# Designing a minibinder against a glyoxalase-family protein

The target is a bacterial glyoxalase/fosfomycin resistance/dioxygenase domain-containing protein.

Target sequence: MPAVPPSSSSRAPEVENLDDVLDALRAEGCAVDDRIESSEYGRLGWVTDPEGNRLELWEPPPQPKHAEIDR

Starting binder: GYLILRVQIILRLKSGRTYLLVIRSPGKDEKAVRRRMRRILRMLRRISRDAVLPAPPPPVPPEDDEENRRLVERAKKEGPPIRIQIIPLPPQ

A model of the two together, with the target as the first chain:
């Protein structure tokens, strides 16, 4: 399964949450931009809905387990 | 400054995962901001597999966070982008 290249240069896959929402918006007819910006605040994606509104989707960085409680 | 309207909803996608969406809509005109938010919520309801539940807003925090400043700066430059912050909810 080449789903994860071994040394894939990818430190941690951070696309799961953003990809989930982007996929839903695309299925509803939104135009999903290829542009993804990464920063210390996480990742930003852009979507244009069918009415022409520009939406910025923001996926914050994953929270450490220590932020939840006993984990 | 800009006025930032903040709304929180709980959205369940077809993947079965549940997210808290924090929607921030900056603008100078309260009526326009509220109308734009209403339209966005209507669209989000269409992508939800279950009824979209309005999350009760927590007490509104001060709007001094750096994210708000960056959002306003972009709104001045490119028009008022609506930002949807995606927060995964724990499995409960």
């Amino acid at each position: 399964m080449p789903a994860v290249p071994p040394s894939s240069s990818s430190r941690a896959p951070e696309v799961e949450n953003l990809d989930d929402v982007l996929d839903a918006l695309r299925a509803e007819g939104c135009a999903v931009d290829d542009r993804i910006e990464s920063s210390e605040y996480g990742r930003l994606g852009w979507v244009t809905d069918p009415e022409g509104n520009r939406l910025e989707l923001w996926e914050p960085p994953p929270q450490p387990k220590h932020a939840e409680i006993d984990r | 400054g800009y006025l930032i309207l903040r709304v929180q909803i709980i959205l369940r996608l077809k993947s079965g995962r549940t997210y808290l969406l924090v929607i921030r809509s900056p603008g100078k005109d309260e009526k326009a901001v509220r109308r734009r938010m209403r339209r966005i919520l209507r669209m989000l309801r269409r992508i939800s597999r279950d009824a979209v539940l309005p999350a009760p807003p927590p007490p509104v925090p001060p709007e001094d966070d750096e994210e708000n400043r960056r959002l306003v700066e972009r709104a001045k430059k490119e028009g008022p982008p609506i930002r949807i912050q995606i927060i995964p909810l724990p499995p409960q």

All structures here are computed, as is every verdict on whether binding strengthens, weakens or holds; nothing was measured.

## Contacts with the target's helices and E56

What does Y19R/R74N do to the starting binder? Y19, on strand 2, lies against target N17, D20 and V21 and hydrogen-bonds to D20, while R74, on helix 2, forms a salt bridge with target E56.

Predicted affinity falls, so the starting design remains the running best. R19 reaches target N17 and D20 but not V21, N74 has no steady contact, and binder L13 and S15 lose their holds on target V21 and D20, respectively. Uncovering nonpolar V21 may be the cost, though the two mutations cannot be separated.

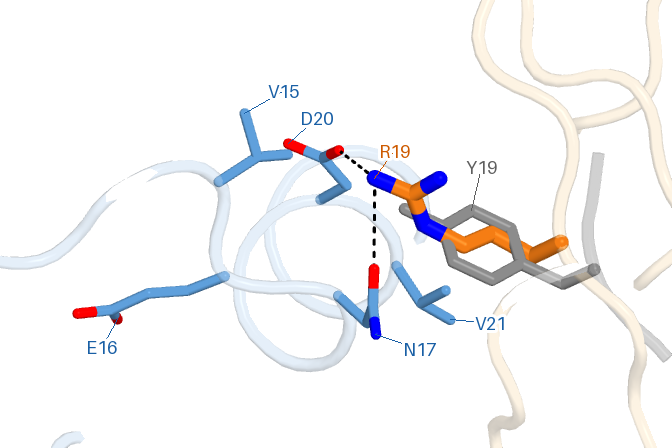
Y19R near target N17, D20 and V21, with the old side chain gray, the new one orange and target residues blue. In every panel, a dashed line is a polar contact in that particular model; a bond that most other predictions lack is treated as absent in the text.

How does A32I/R74K fare, when A32 on helix 1 has no steady target contact and R74 pairs with target E56?

It comes out ahead in the prediction and becomes the running best. I32 stays off the target, K74 only grazes target L44, and binder L13 now also reaches target A24. These contacts do not clearly explain the gain, but the arginine's salt bridge appears dispensable.

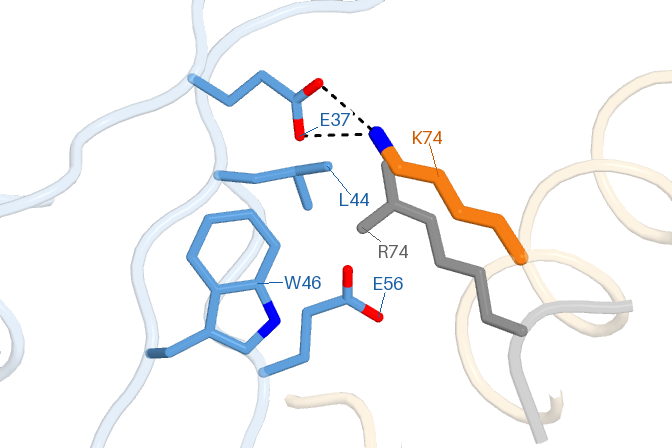
R74K with target E37, L44, W46 and E56.

Binder I47, on helix 1, rests against target A24, L25 and E28, and Q85, on strand 3, against target W58 and P60. What follows from I47L/Q85S?

Predicted affinity holds level, and neither mutation is kept. L47 meets the same residues, as suits a nonpolar side chain of equal size. S85 only brushes W58, while binder I86 picks up target N17. The glutamine's packing seems to matter little.

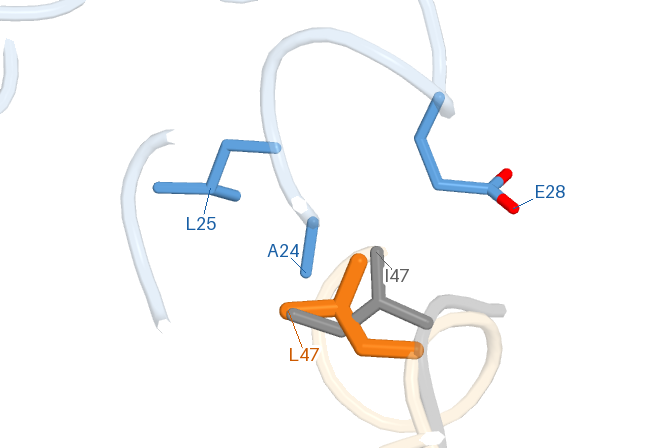
I47L against target A24, L25 and E28.

## Strand 3 and its surroundings

Binder P81 sits in the loop just before strand 3, with no steady target contact. What does P81I change?

Predicted affinity rises, and I81 joins the running best. It packs against target R54 and E56, although binder R83 leaves target W58. Charged side chains have nonpolar stems, and isoleucine probably gains by covering them. Replacing proline may also ease the backbone into its pairing with the target.

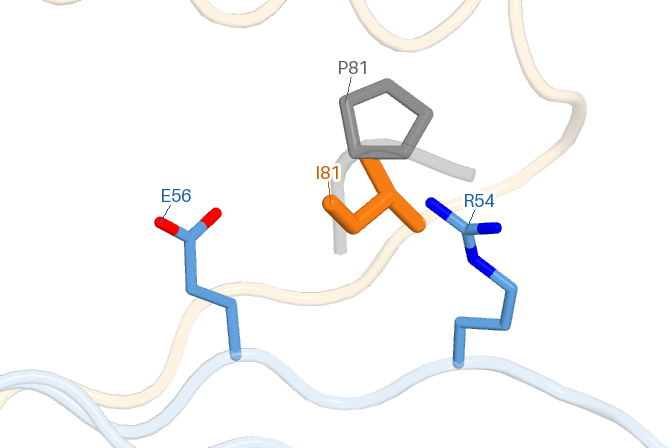
P81I beside target R54 and E56.

Next door, binder I82 makes backbone hydrogen bonds with target R54 and E56 and lays its side chain on L55. What about I82M?

The prediction is about even, so isoleucine stays. M82 keeps the L55 contact and the E56 bond but loses the bond to R54, and binder R83 returns to target W58. A flexible nonpolar chain apparently covers L55 well enough.

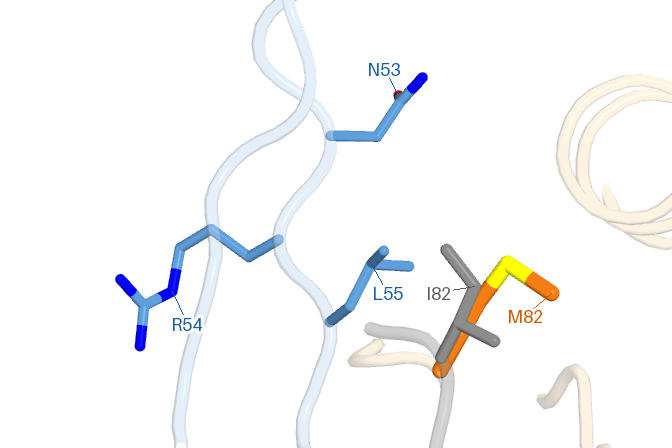
I82M with target N53, R54 and L55.

On helix 1, binder R46 both leans on target E28 and forms a salt bridge with it. Where does R46K leave the design?

It ends up level in the prediction and is not adopted. K46 still lies against E28 without the salt bridge, and binder R83 again touches target W58. This ion pair probably contributes little, as is common where water competes for the charges.

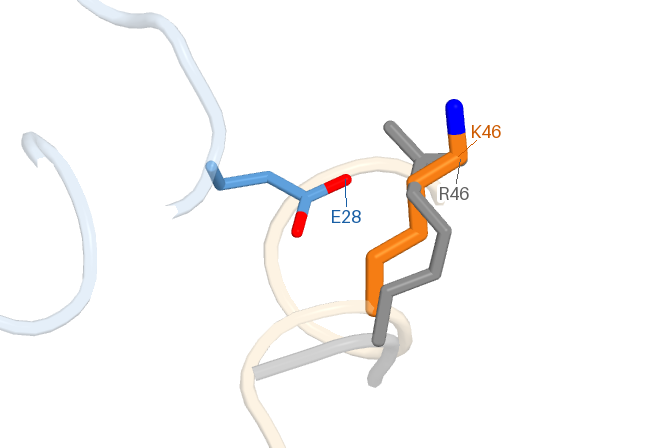
R46K beside target E28.

What happens with I81M/Q85A, given that I81 covers target R54 and E56 and Q85 touches target W58 and P60?

Predicted affinity is essentially unchanged, and the running best stands. M81 spreads onto target W46 and L55 as well, while A85 retains only W58, which binder R83 also touches. A gain and a loss could be cancelling, or both positions may simply be tolerant.

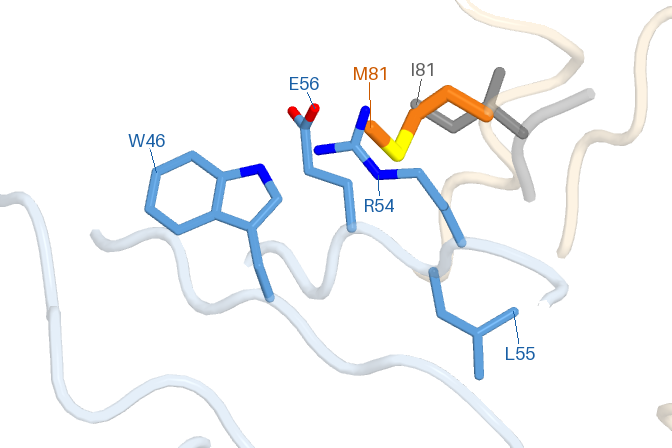
I81M among target W46, R54, L55 and E56.

Binder S15, in a loop, hydrogen-bonds to target D20, and I82 pairs with the target strand while covering L55. What is the effect of S15L/I82L?

The variant draws even in the prediction and is set aside. L15 has no steady contact, and L82 keeps its backbone bonds but leaves L55. Binder I81 takes over target L55, and binder L11 replaces L13 on target V21. Neighbors may be compensating, and the serine's hydrogen bond looks optional.

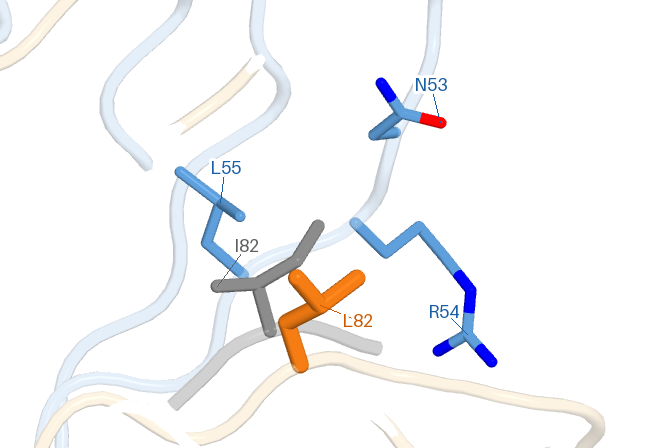
I82L with target N53, R54 and L55.

And how does I82F compare, with an aromatic ring where isoleucine lies on target L55?

Predicted affinity stays about the same, so I82 remains. F82 preserves the backbone bonds and touches target N53 and L55, and binder I84 also reaches L55. The site seems to accept varied nonpolar shapes without rewarding extra bulk.

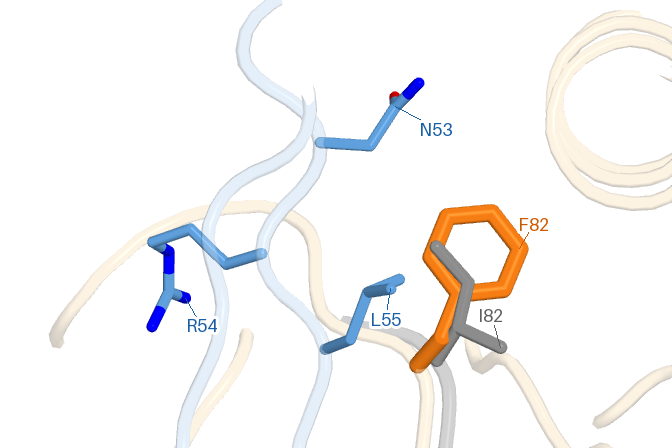
I82F with target N53, R54 and L55.

## The helical face around V21 and A24

Binder L13, on strand 1, nestles against target D20, V21 and A24. What does L13K do?

Predicted affinity falls sharply, and the mutation is dropped. K13 leaves that patch for target V15, binder S15 loses its bond to target D20, and binder R46 stops packing against target E28. Although acidic D20 is nearby, V21 and A24 probably need a nonpolar cover that a charged lysine cannot supply.

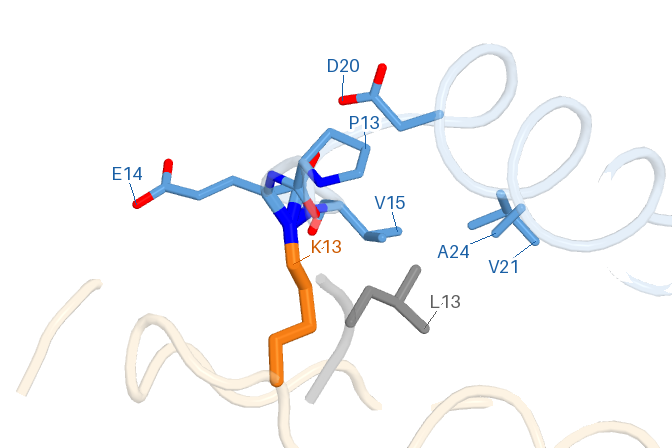
L13K with target V15, D20, V21 and A24.

What about L13K/P80R, which changes the same leucine along with a loop proline that only skims target R54?

This variant comes out far behind in the prediction and is discarded. No reliable bound arrangement emerges, so its contacts cannot be read. L13K alone is already very costly; arginine does not rescue it, and its own effect is unknown.

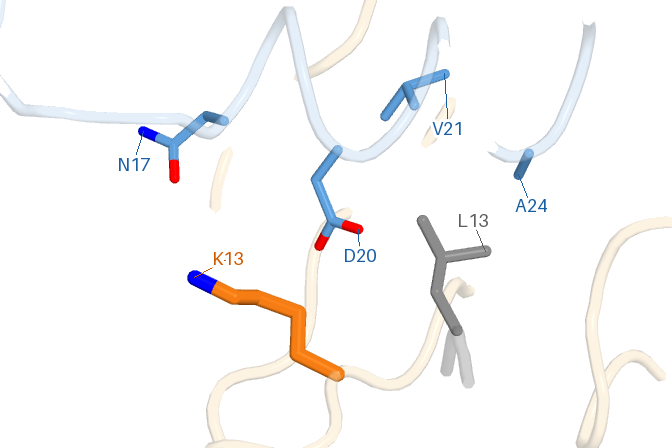
L13K near target D20, V21 and A24, with the variant overlaid on the earlier design's pose.

L13A/Q85P shortens the leucine on target D20, V21 and A24 and replaces the glutamine on target W58 and P60. How does it fare?

Predicted affinity falls steeply, leaving the running best in place. A13 scarcely reaches D20, P85 touches only W58, and binder E78 loses a salt bridge with target R54. Alanine is probably too small for the patch, but proline, which lacks a backbone NH, could also distort strand 3.

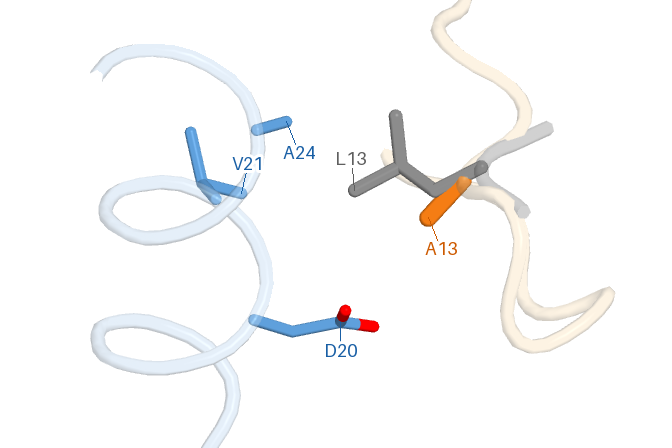
L13A with target D20, V21 and A24.

Binder I47 lies on target A24, L25 and E28, and I84 makes backbone hydrogen bonds with target E56 and W58. What comes of I47Q/I84Q?

The pair lands far behind in the prediction and is not kept. The model finds no dependable placement for the binder. Polar amides may be poor substitutes where isoleucines meet the target or support the binder's fold, though either mutation could be responsible.

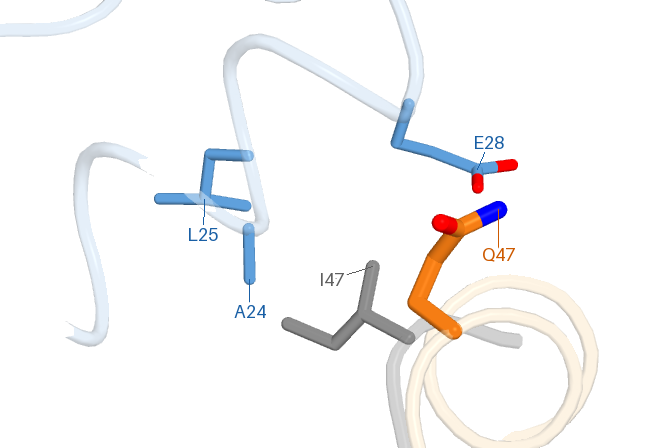
I47Q near target A24, L25 and E28, with the variant overlaid on the earlier design's pose.

## Helix 2, the strands and the loops

In the current running best, K74 forms a salt bridge with target E56, while loop residue E63 has no steady target contact. What does E63V/K74E bring?

Predicted affinity hardly moves, and neither mutation is carried forward. V63 stays off the target, and E74 pairs with target R54 instead. With both charges on offer along this target strand, position 74 can apparently find a partner either way.

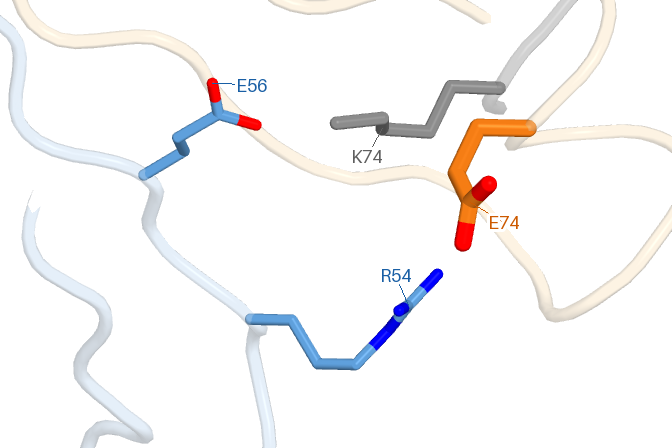
K74E with target R54 and E56.

I82 and I84 together hydrogen-bond to the target's backbone at R54, E56 and W58, with I82 also covering L55. What happens under I82E/I84R?

Predicted affinity drops a long way, and both isoleucines stay. No trustworthy complex is modelled. Backbone bonds are in principle open to these residues too, so the likely trouble is placing charged side chains near nonpolar target L55 and L57. The share of each mutation is unknown.

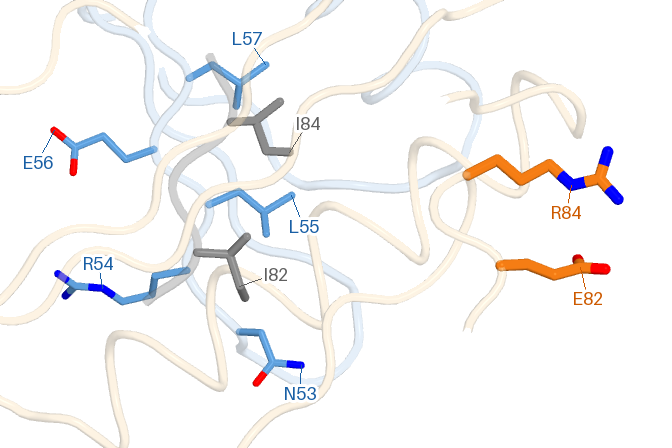
I82E and I84R near target R54, L55, E56 and L57, with the variant overlaid on the earlier design's pose.

What about L13F/I82L, which changes the leucine on target D20, V21 and A24 and the isoleucine on target L55?

The prediction shows no clear difference, and the running best holds. F13 covers V21 and A24, while L82 keeps its backbone bonds and this time touches L55. Unlike lysine or alanine, phenylalanine is both large and nonpolar, which is probably what position 13 requires.

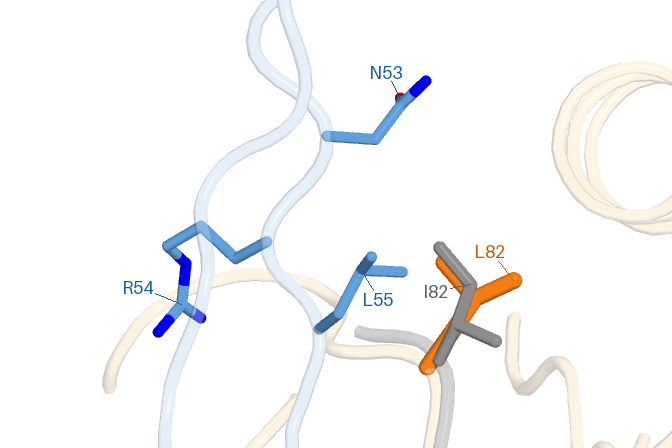
I82L beside target N53, R54 and L55.

Binder Q85 touches target W58 and P60, while I86 packs against target L18, V21 and L57 and bonds to the W58 backbone. Where does Q85P/I86L lead?

It finishes far behind in the prediction and is dropped. L86 retains those contacts, P85 keeps only W58, and binder Y19 stops packing against target D20. Such small shifts hardly explain the loss. Since variants with serine or alanine at 85 hold level and both with proline fall sharply, strand distortion is a plausible cause, though a poorer fit of leucine cannot be excluded.

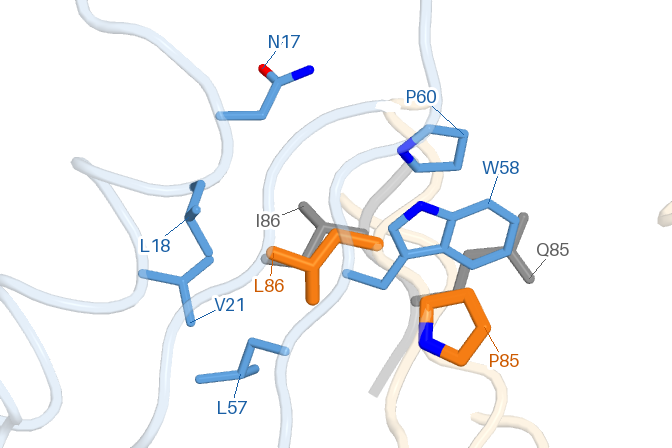
Q85P and I86L with target L18, V21, L57, W58 and P60.

Binder P54 lies in a loop with no steady target contact, and K74 pairs with target E56. What does P54L/K74N do?

Predicted affinity rises, and this variant becomes the running best. Neither new residue contacts the target steadily, and binder I40 leaves target L55, so the contacts do not account for the gain. N74 also appears in Y19R/R74N, which suggests, without proving, that Y19R causes that earlier decline.

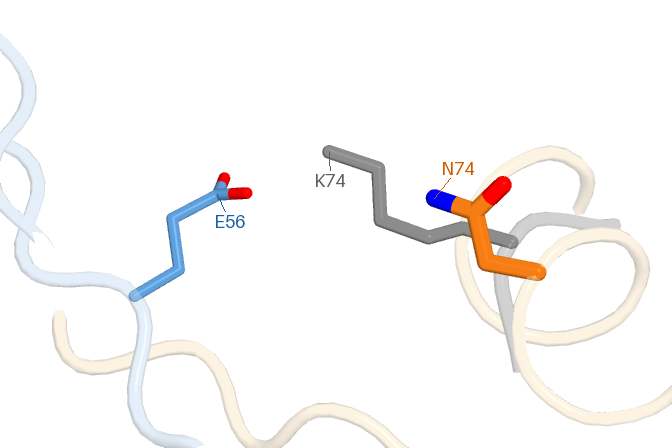
K74N with target E56.

## What the target wants

The best design overall carries A32I/P54L/R74N/P81I. It comes out far ahead of the start in the prediction, with a confidently modelled interface.

Final binder: GYLILRVQIILRLKSGRTYLLVIRSPGKDEKIVRRRMRRILRMLRRISRDAVLLAPPPPVPPEDDEENRRLVENAKKEGPIIRIQIIPLPPQ

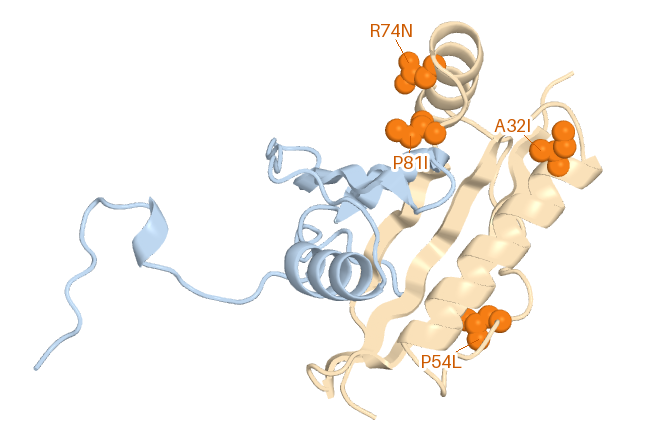
The whole final complex, with the target pale blue, the binder pale orange and side chains that differ from the start as orange spheres.

The predictions favor a binder strand that pairs with the target's backbone at R54, E56 and W58 through positions 82, 84 and 86. Isoleucine serves at all three, and 82 also accepts methionine, leucine or phenylalanine. Just before the strand, isoleucine or methionine at 81 covers target R54 and E56; P81I is the only gain traced to a single mutation.

On the target's helical face, the predictions favor a sizeable nonpolar residue at binder position 13 over V21 and A24, isoleucine or leucine at 47 over A24 and L25, and probably tyrosine at 19. The salt bridges from binder positions 46 and 74 and the hydrogen bond from S15 appear expendable.

The clearest thing to avoid is lysine at 13. On the evidence of paired mutations, the predictions also disfavor alanine at 13, proline at 85, and polar or charged replacements at 47, 82 and 84.